The target is a DUF6922 domain-containing protein from the Parcubacteria group, possibly a single domain of it: MQKLPQIFKSILWAHDFDKCDPEKMKKTIIIQALSYGTLDHWNWIRSFYGDAEITNILSSVPMTEIRSKTRALIETIFNFNDWNYAPRGSK

The starting binder is an antibody Fv with these heavy and light variable domains: VH: DVQLQESGPSLVKPSQTLSLTCSVTGDSVGNSMQSWIRKFPGNRLEYMGYVLYNGNAHYNPSLKSRISITRDTSKNQYYLDLNSVTTEDTATYYCANDLMRYWGQGTLVTVSA VL: DIVLTQSPATLSVTPGNSVSLSCRASQSVYFNLHWYQQKSHESPRLLIKFANYLESGIPSRFSGSGSGTDFTLSINSVETEDFGMYFCQQGIGLHLTFGGGTKLEIK

Predicted starting complex, target first:
């Protein structure tokens, strides 16, 4: 079973890194990588989870879960522009 | 337990639209990525496309001009429309859920004049 | 598109023997390679995900290995219920593709 690379320790600050399971924590890992990660984090989640699964996760969370500064890049790389606008603020 | 079942016509004439329904029980349709796959005579599988959690769809480029995948979360159903069919579209059609962990039984659709 | 080439196309085996099925990708899919079984008159069934992660409920005689472009599905001590088609599938990009399949049949 593949272990989460050590570079993820710095962006999973709210978790015990040694207990992070890439399969069980897929959503958290993807969201943290896309909001706070480097291109190395982005490359890893793409190579492990694949673009379809990443876009599925993106479609399931409020847009505010992703830091605004990375949204334009996400739209370009993943061809994703249908953000879930959180009902609490916009719907 | 998640269960999926395809329904629709078993025979479609060339140039018509093939329309299939996938009914899902045991899970909410809006919580999973939904896929359509077909198996041609000779055991070749083709991934046709998927619809995301938010309802947006992605299609196999070879089918992009003819295919539509949609859903109705209130009915717990997903839909496939394939326009302008030919005999080469004869296949068993499957719906699948949760990155193809759950599959329907499949429905054979024959395209014949 | 990423082409997945499965070999052999047909594999004949006596129950009780072990086999290995090959899947080769035209470019790296890293670990994003999954294996499915389809028996006669049944729907495909997920066996292995992410190259080597056994799906819940699948017998431990099934195992997967490999990364990048070369992948193997192994069946230790084949049982009569294992005969059928085996497909690999990659999902690294937005376009998911299947291999051409290997037919496992009784010798």
């Amino acid at each position: 079973m593949q272990k989460l690379p050590q570079i993820f320790k710095s962006i999973l600050w709210a978790h015990d890194f040694d207990k992070c399971d890439p399969e069980k924590m897929k959503k958290t890992i993807i969201i943290q990588a896309l909001s706070y990660g480097t291109l190395d984090h982005w490359n890893w989640i793409r190579s492990f989870y694949g673009d379809a699964e990443i876009t599925n996760i993106l479609s399931s969370v409020p847009m505010t879960e992703i830091r605004s500064k990375t949204r334009a890049l996400i739209e370009t790389i993943f061809n994703f522009n249908d953000w879930n606008y959180a009902p609490r603020g916009s719907k | 337990d998640v269960q999926l079942q395809e329904s629709g016509p078993s025979l479609v004439k060339p140039s018509q639209t093939l329309s299939l329904t996938c009914s899902v029980t045991g899970d909410s349709v809006g919580n999973s990525m939904q896929s359509w796959i077909r198996k041609f005579p000779g055991n070749r599988l083709e991934y046709m496309g998927y619809v995301l959690y938010n309802g947006n769809a992605h299609y196999n480029p070879s089918l992009k001009s003819r295919i539509s995948i949609t859903r109705d979360t209130s009915k717990n159903q997903y839909y496939l429309d394939l326009n302008s069919v030919t005999t080469e579209d004869t296949a068993t059609y499957y719906c699948a859920n949760d990155l193809m962990r759950y599959w329907g039984q499949g429905t054979l659709v024959t395209v014949s004049a | 598109d990423i082409v997945l080439t499965q070999s052999p196309a047909t594999l004949s085996v006596t129950p009780g023997n072990s086999v290995s099925l090959s899947c080769r990708a035209s470019q790296s899919v890293y670990f994003n390679l999954h294996w499915y079984q389809q028996k006669s008159h049944e729907s495909p069934r997920l066996l292995i995900k992410f190259a080597n992660y056994l799906e819940s409920g699948i017998p431990s005689r099934f195992s997967g290995s490999g990364s990048g472009t070369d992948f193997t599905l192994s069946i230790n001590s084949v049982e009569t219920e294992d005969f059928g088609m085996y497909f690999c599938q990659q999902g690294i990009g937005l376009h998911l593709t299947f291999g051409g399949g290997t037919k496992l049949e009784i010798k």

The site is largely helical, centred on target residues Ser47 to Ser60, with loop residues such as Gln2, Glu23 and Asp82 around it. Binder residues carry H: or L: for the heavy or light chain, target residues have no prefix, and numbering is sequential along each chain. All structures and outcomes here come from computation, not from binding measurements. Each candidate is made from, and compared with, the current lead, initially the starting design.

What happens when H:Ser32Leu is paired with L:Tyr30Asp? The serine, in CDR-H1, grazes Asn56, and the tyrosine, in CDR-L1, rests against Ser47. This candidate is a far poorer predicted binder, with no reliable placement on the target. Trading an aromatic ring for a charge may be costly, but the bulkier leucine could also be responsible.

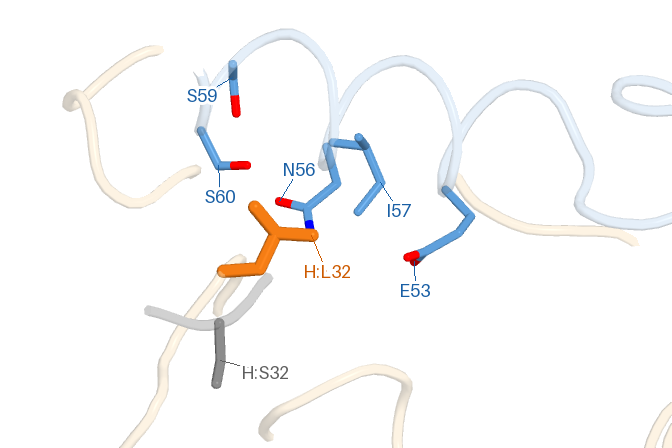
H:Ser32Leu is overlaid on the lead's pose near Asn56 and Ser59, with the old side chain gray, the new one orange and target residues blue. These views use one predicted model apiece and draw its polar contacts as dashes; a bond that most other predictions lack is treated as absent in the text.

How do L:Asn52Asp and L:Gly93Thr fare together? Both original residues make only glancing contact, the CDR-L2 asparagine with Met1 and Gln2, the CDR-L3 glycine with Asp51 and Ala52. The pair comes out far behind in the prediction, and its pose is uncertain. Glycine may allow a close approach or backbone shape that threonine cannot, though the added charge is another suspect.

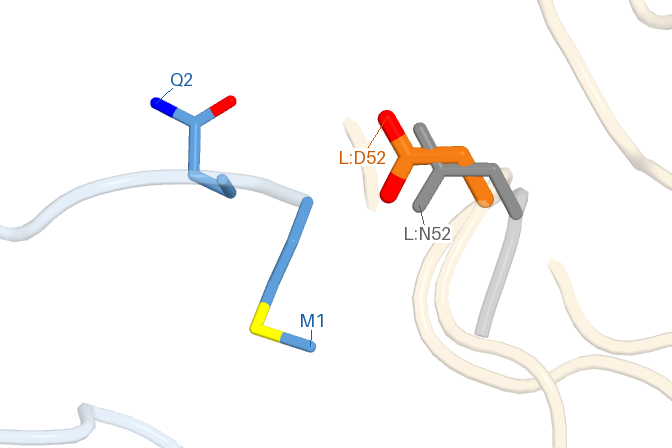
L:Asn52Asp is shown beside Met1 and Gln2.

What about H:Tyr50Gln with L:Gly93Arg? The CDR-H2 tyrosine lies against Ala52, which the glycine brushes along with Asp51. The candidate ranks much worse, again without a dependable docked structure. Arginine might in principle pair with Asp51, but there may be little room for it, and glutamine gives up the ring covering Ala52.

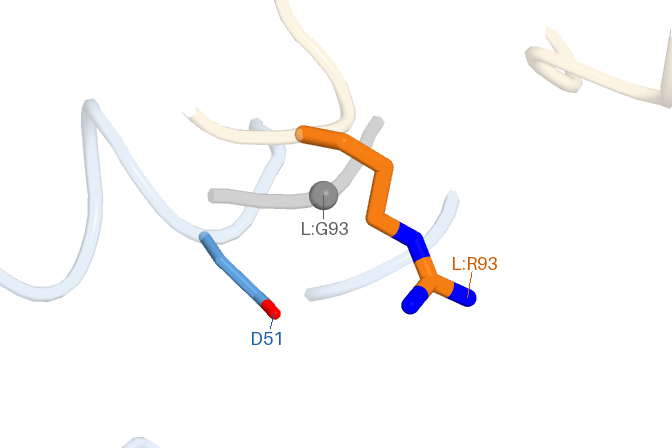
L:Gly93Arg is shown with Asp51.

What follows from H:Asn56Arg and L:Leu94Phe? The CDR-H2 asparagine touches and hydrogen-bonds to Asp82, while the CDR-L3 leucine sits against Asp51. These mutations are expected to enhance affinity, and both enter the current lead. Arginine forms a salt bridge with Asp82, and phenylalanine extends its contact from Asp51 to Thr55 and Phe78. Charge pairing and broader hydrophobic burial are both plausible gains, though their shares cannot be separated.

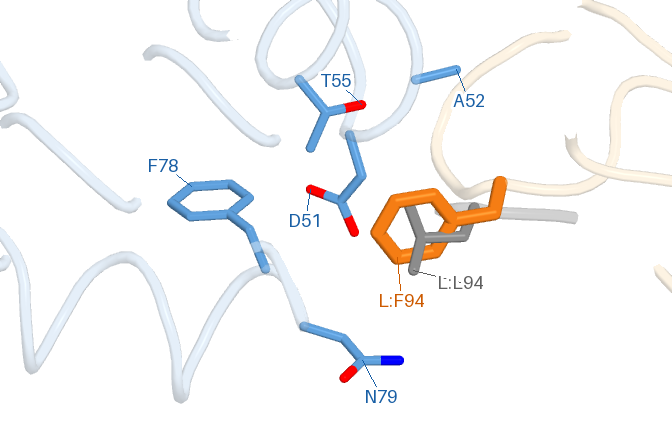
L:Leu94Phe is shown among Asp51, Thr55 and Phe78.

How does the interface respond to L:Tyr30Ile and L:Ile92Leu? Both original side chains lean on Ser47, and the isoleucine, in CDR-L3, also makes a backbone-to-backbone hydrogen bond with Asp51. The change is predicted to destabilize the complex severely. Neither replacement keeps a consistent contact, and H:Asn54, L:Phe31 and L:Phe94 lose interactions with Asp82, Gln2 and Thr55, respectively. Shape around Ser47 seems to matter beyond simple hydrophobicity.

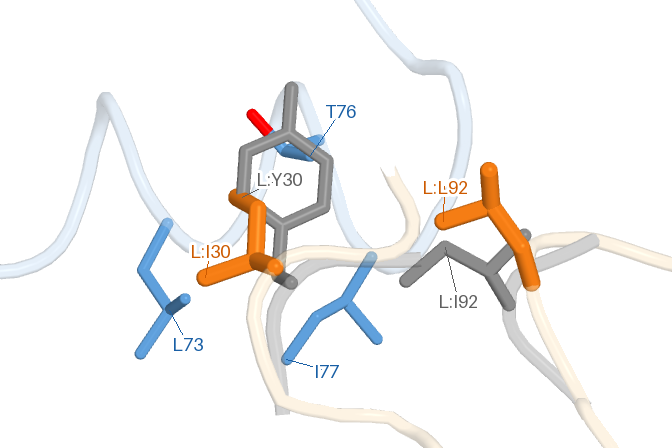
L:Tyr30Ile and L:Ile92Leu are shown near Leu73, Thr76 and Ile77, with the lead overlaid on the candidate's pose.

Where do H:Leu99Met and L:Asn32Ser leave the design? The CDR-H3 leucine contacts Glu53, and the CDR-L1 asparagine hydrogen-bonds to the backbone of Phe48 and Tyr49. The candidate ranks worse. Methionine meets Ser47 instead, serine only skims Arg46 and Ile77, and CDR-H2 loses contact with Thr55 and a hydrogen bond to Asn56. Serine is probably too short to reproduce the amide's bonds, although methionine may contribute to the rearrangement.

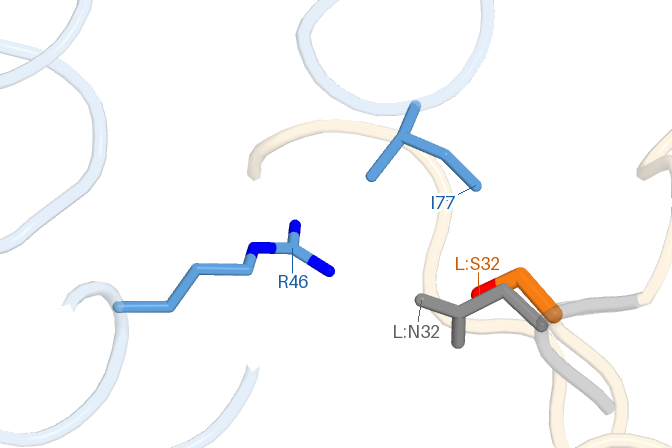
L:Asn32Ser is shown near Arg46 and Ile77, with the lead overlaid on the candidate's pose.

What is the effect of L:Asn52Val plus L:Gly91Ala? The asparagine is at the fringe by Met1 and Gln2, and this CDR-L3 glycine lightly touches Tyr49, Gly50 and Asp51. The pair is expected to reduce affinity. The binder docks differently, with the alanine backbone hydrogen-bonding to Arg46 and valine making no lasting contact. Even a methyl group may crowd the original fit, but valine's role is unresolved.

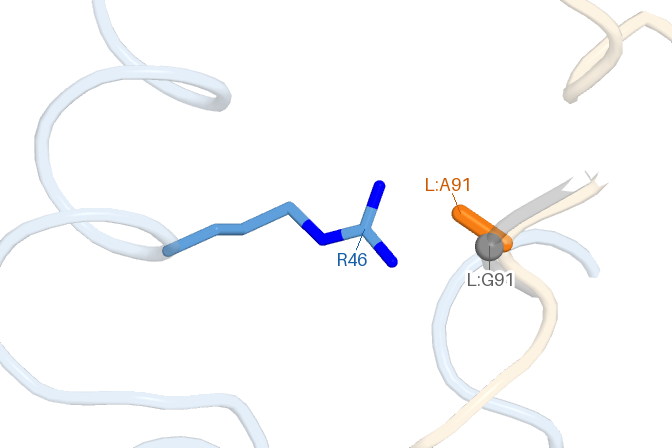
L:Gly91Ala is shown with Arg46, with the lead overlaid on the candidate's pose.

What do L:Asn32Trp and L:Tyr53His do? The asparagine bonds to the Phe48 and Tyr49 backbone, while the CDR-L2 tyrosine lies against Gln2 and Glu23 and hydrogen-bonds to the Gln2 backbone. The result is a much poorer predicted binder. In a different pose, tryptophan contacts Leu39, Trp42, Arg46 and Ile77, and histidine has no stable partner. The indole probably cannot fit the asparagine's polar niche, and its new contacts do not appear to compensate.

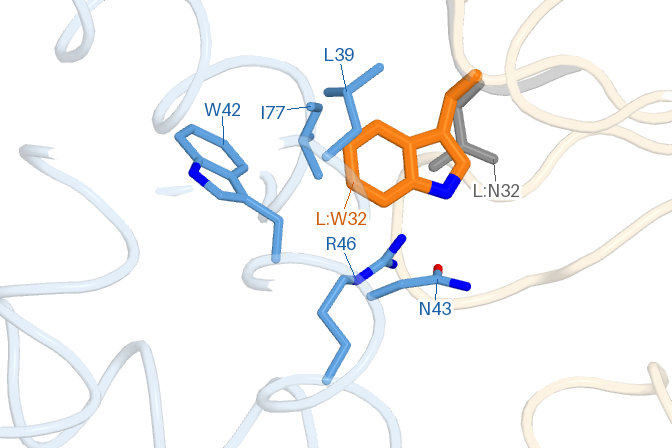
L:Asn32Trp is shown among Leu39, Trp42, Arg46 and Ile77, with the lead overlaid on the candidate's pose.

What if L:Asn32Ser is combined with L:Val29Thr? The asparagine holds the backbone of Phe48 and Tyr49, and the CDR-L1 valine just reaches Ser47. This candidate comes out behind in the prediction. The pose shifts, leaving threonine grazing Thr76 and serine grazing Ile77. L:Phe94 exchanges Thr55 for Ala52, and the backbone bonds from L:Ile92 to Asp51 and H:Tyr53 to Asn56 disappear. The recurring pattern suggests that L:Asn32 helps position the binder, though it is never changed alone.

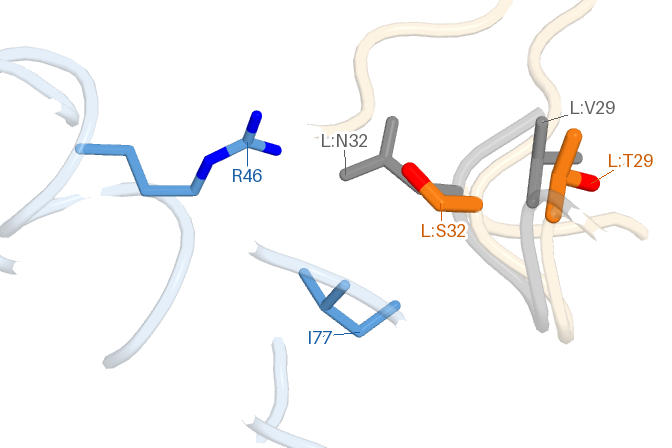
L:Val29Thr and L:Asn32Ser are shown with Arg46 and Ile77, with the lead overlaid on the candidate's pose.

How does H:Arg56Tyr perform alongside L:Val29Asp? The arginine lies against Asp82 in a salt bridge, and the valine has only its faint contact with Ser47. The candidate ranks far worse, and no trustworthy pose emerges. Tyrosine cannot supply the positive charge, while aspartate may unsettle CDR-L1 if the valine normally points inward to support that loop.

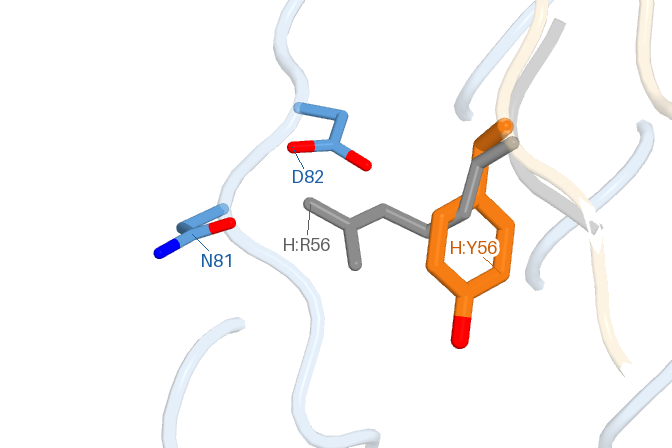
H:Arg56Tyr is overlaid on the lead's pose beside Asn81 and Asp82.

What comes of H:Tyr53Gln and L:Phe31Tyr? The CDR-H2 tyrosine contacts Ser59 and Ser60, with its backbone hydrogen-bonding to Asn56 and Ser59. The CDR-L1 phenylalanine touches Gln2 and Phe48. The candidate is a better predicted binder and becomes the current lead, carrying both mutations. Glutamine preserves the backbone bonds, adds a side-chain hydrogen bond to Asn56 and nestles against Asn56 and Ser60. L:Tyr31 keeps the old ring's partners, while packing lapses between H:Arg56 and Asp82 and between L:Phe94 and Thr55. An amide plausibly suits this polar helix face, but the gain belongs to the pair.

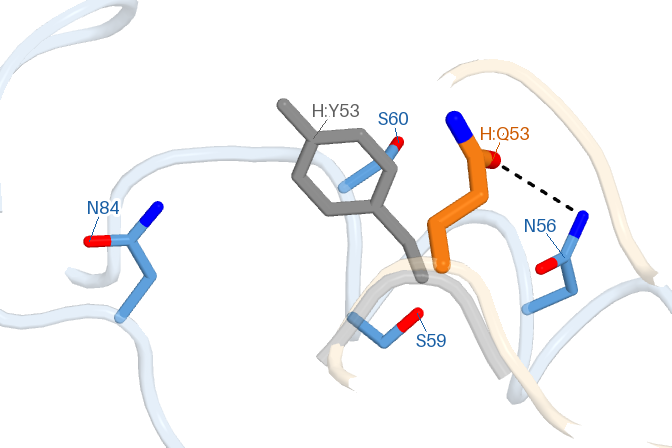
H:Tyr53Gln is shown with Asn56, Ser59 and Ser60.

What is the result of L:Tyr30Phe with L:Ile92Gly? Both original residues contact Ser47, and the isoleucine backbone bonds to that of Asp51. Predicted binding is essentially unchanged, so the lead stays. Phenylalanine spreads across Trp44, Ser47 and Phe48, glycine keeps the backbone bond, and L:Phe50 loses touch with Tyr49. The isoleucine side chain may be dispensable, or the ring's wider contact may offset its removal.

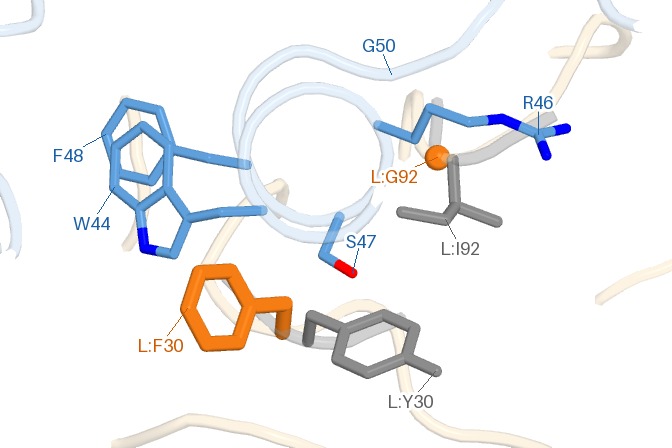
L:Tyr30Phe and L:Ile92Gly are shown near Trp44, Ser47, Phe48 and Gly50.

What does H:Tyr50Trp do by itself? The tyrosine's partner is the small side chain of Ala52. The mutation is predicted to destabilize the complex greatly. Tryptophan still meets Ala52, and H:Arg56 regains packing against Asp82, but L:Phe94 loses Phe78. These modest changes do not explain so large a drop, although the bigger ring may crowd neighbouring binder residues.

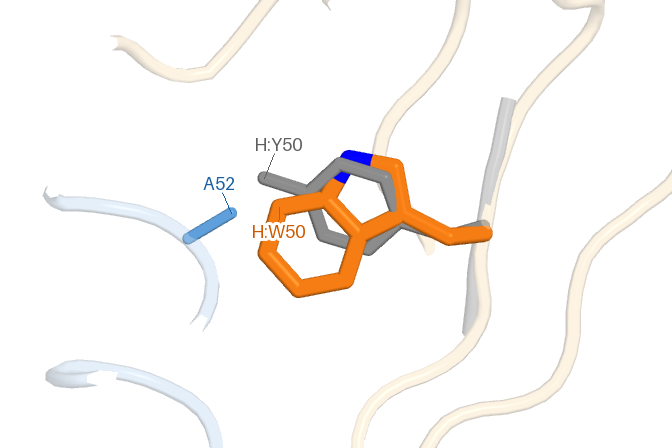
H:Tyr50Trp is shown with Ala52.

How does H:Arg56Tyr fare when its companion is L:Lys49Arg? The arginine now bonds to the Asn79 backbone as well as pairing with Asp82, and the framework lysine makes a salt bridge to Glu23. The candidate is expected to reduce affinity. Tyrosine merely rests on Asp82, the new arginine scarcely reaches Glu23, and H:Gln53 loses its backbone bond to Asn56. Losing both salt bridges is the likely cost, and keeping a positive charge does not guarantee the geometry for one.

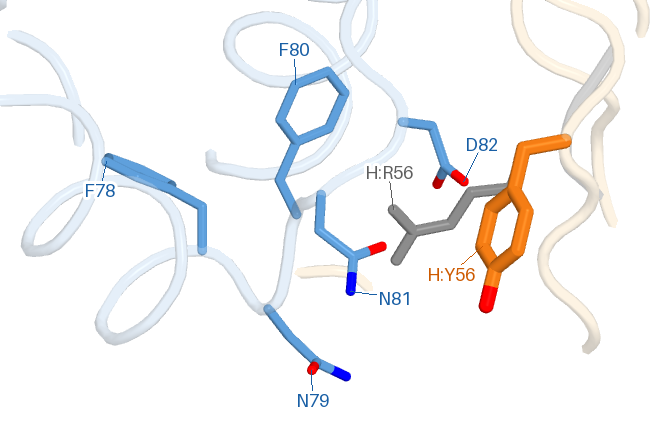
H:Arg56Tyr is shown beside Asn79, Asn81 and Asp82.

What about H:Leu52His together with L:Lys49Asn? The CDR-H2 leucine covers Thr55, Asn56 and Ser59, while the lysine pairs with Glu23. This candidate ranks worse. Histidine contacts Thr55 and Asn56 and hydrogen-bonds to Thr55 and the backbone of Ala52 and Asn56, and asparagine hydrogen-bonds to Glu23. L:Phe94 and H:Arg56 gain packing, but the H:Arg56 bond to Asn79 and the H:Leu99 contact with Glu53 vanish. The new hydrogen bonds may not repay the lost salt bridge and the cost of burying a polar ring.

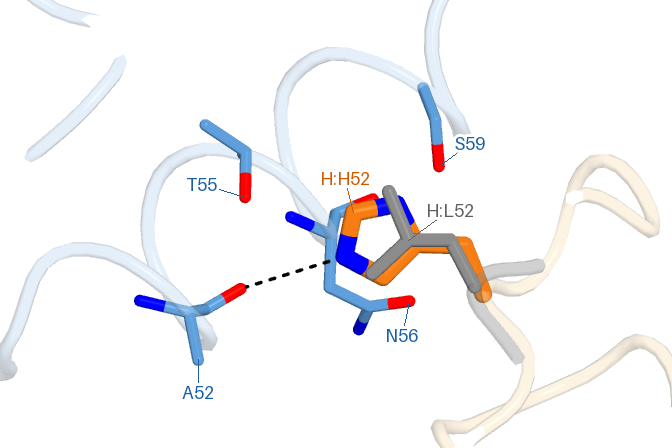
H:Leu52His is shown among Ala52, Thr55, Asn56 and Ser59.

What does L:Tyr53Thr do by itself? The tyrosine lies across Met1, Gln2 and Glu23 and hydrogen-bonds to the Gln2 backbone. The candidate comes out ahead in the prediction and becomes the current lead. Threonine touches only Met1, and L:Phe50 loses Tyr49, but L:Tyr30 gains contact with Trp44 and Phe48 and a hydrogen bond to Trp44. Less bulk at this edge may let CDR-L1 settle more closely against the target.

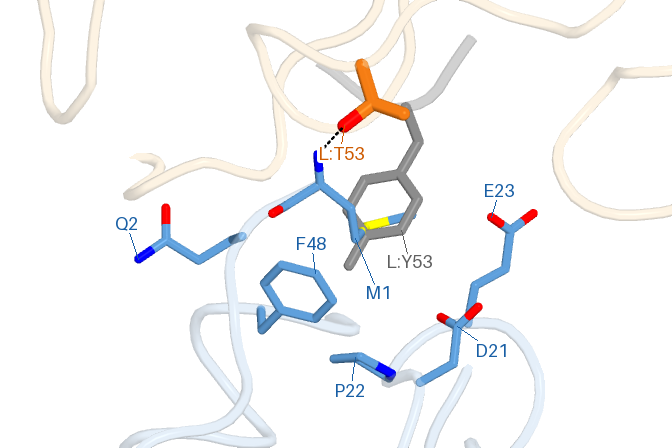
L:Tyr53Thr is shown near Met1, Gln2 and Glu23.

That candidate is the best overall, a far better predicted binder than the start, with a confidently modelled interface. It carries H:Tyr53Gln, H:Asn56Arg, L:Phe31Tyr, L:Tyr53Thr and L:Leu94Phe: VH: DVQLQESGPSLVKPSQTLSLTCSVTGDSVGNSMQSWIRKFPGNRLEYMGYVLQNGRAHYNPSLKSRISITRDTSKNQYYLDLNSVTTEDTATYYCANDLMRYWGQGTLVTVSA VL: DIVLTQSPATLSVTPGNSVSLSCRASQSVYYNLHWYQQKSHESPRLLIKFANTLESGIPSRFSGSGSGTDFTLSINSVETEDFGMYFCQQGIGFHLTFGGGTKLEIK

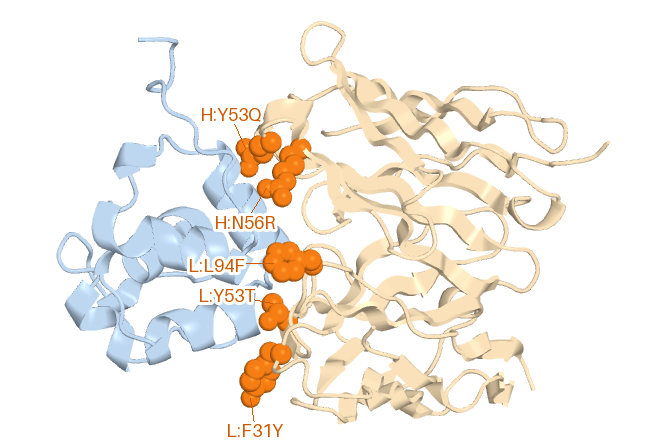
The final complex is shown with the target pale blue, the binder pale orange and side chains that differ from the start as orange spheres.

On the heavy chain, the predictions favor H:Tyr50 against Ala52, hydrophobic H:Leu52 over Thr55 to Ser59, and amides at H:Gln53 and H:Asn54 along the polar face formed by Asn56, Ser59 and Ser60. They favor salt bridges on the flanks, from H:Arg56 to Asp82 and from L:Lys49 to Glu23.

On the light chain, they favor aromatic rings at L:Tyr30 by Trp44 and Phe48, at L:Tyr31 by Gln2 and at L:Phe94 by Asp51 and Phe78, with compact L:Thr53 beside Met1. L:Asn32 supplies an amide for the Phe48 and Tyr49 backbone, while L:Ile92 and L:Gly93 bond backbone to backbone with Asp51 and Ala52.

The predictions argue against tryptophan in place of H:Tyr50. More tentatively, because the mutations come in pairs, they argue against replacing L:Asn32, enlarging L:Gly91 or L:Gly93, removing the ring of L:Tyr30, breaking the salt bridges, or adding aspartate at the tested CDR-L1 and CDR-L2 positions. Throughout, they appear to reward side chains that preserve the pose and fit their neighbours over those that simply add contacts.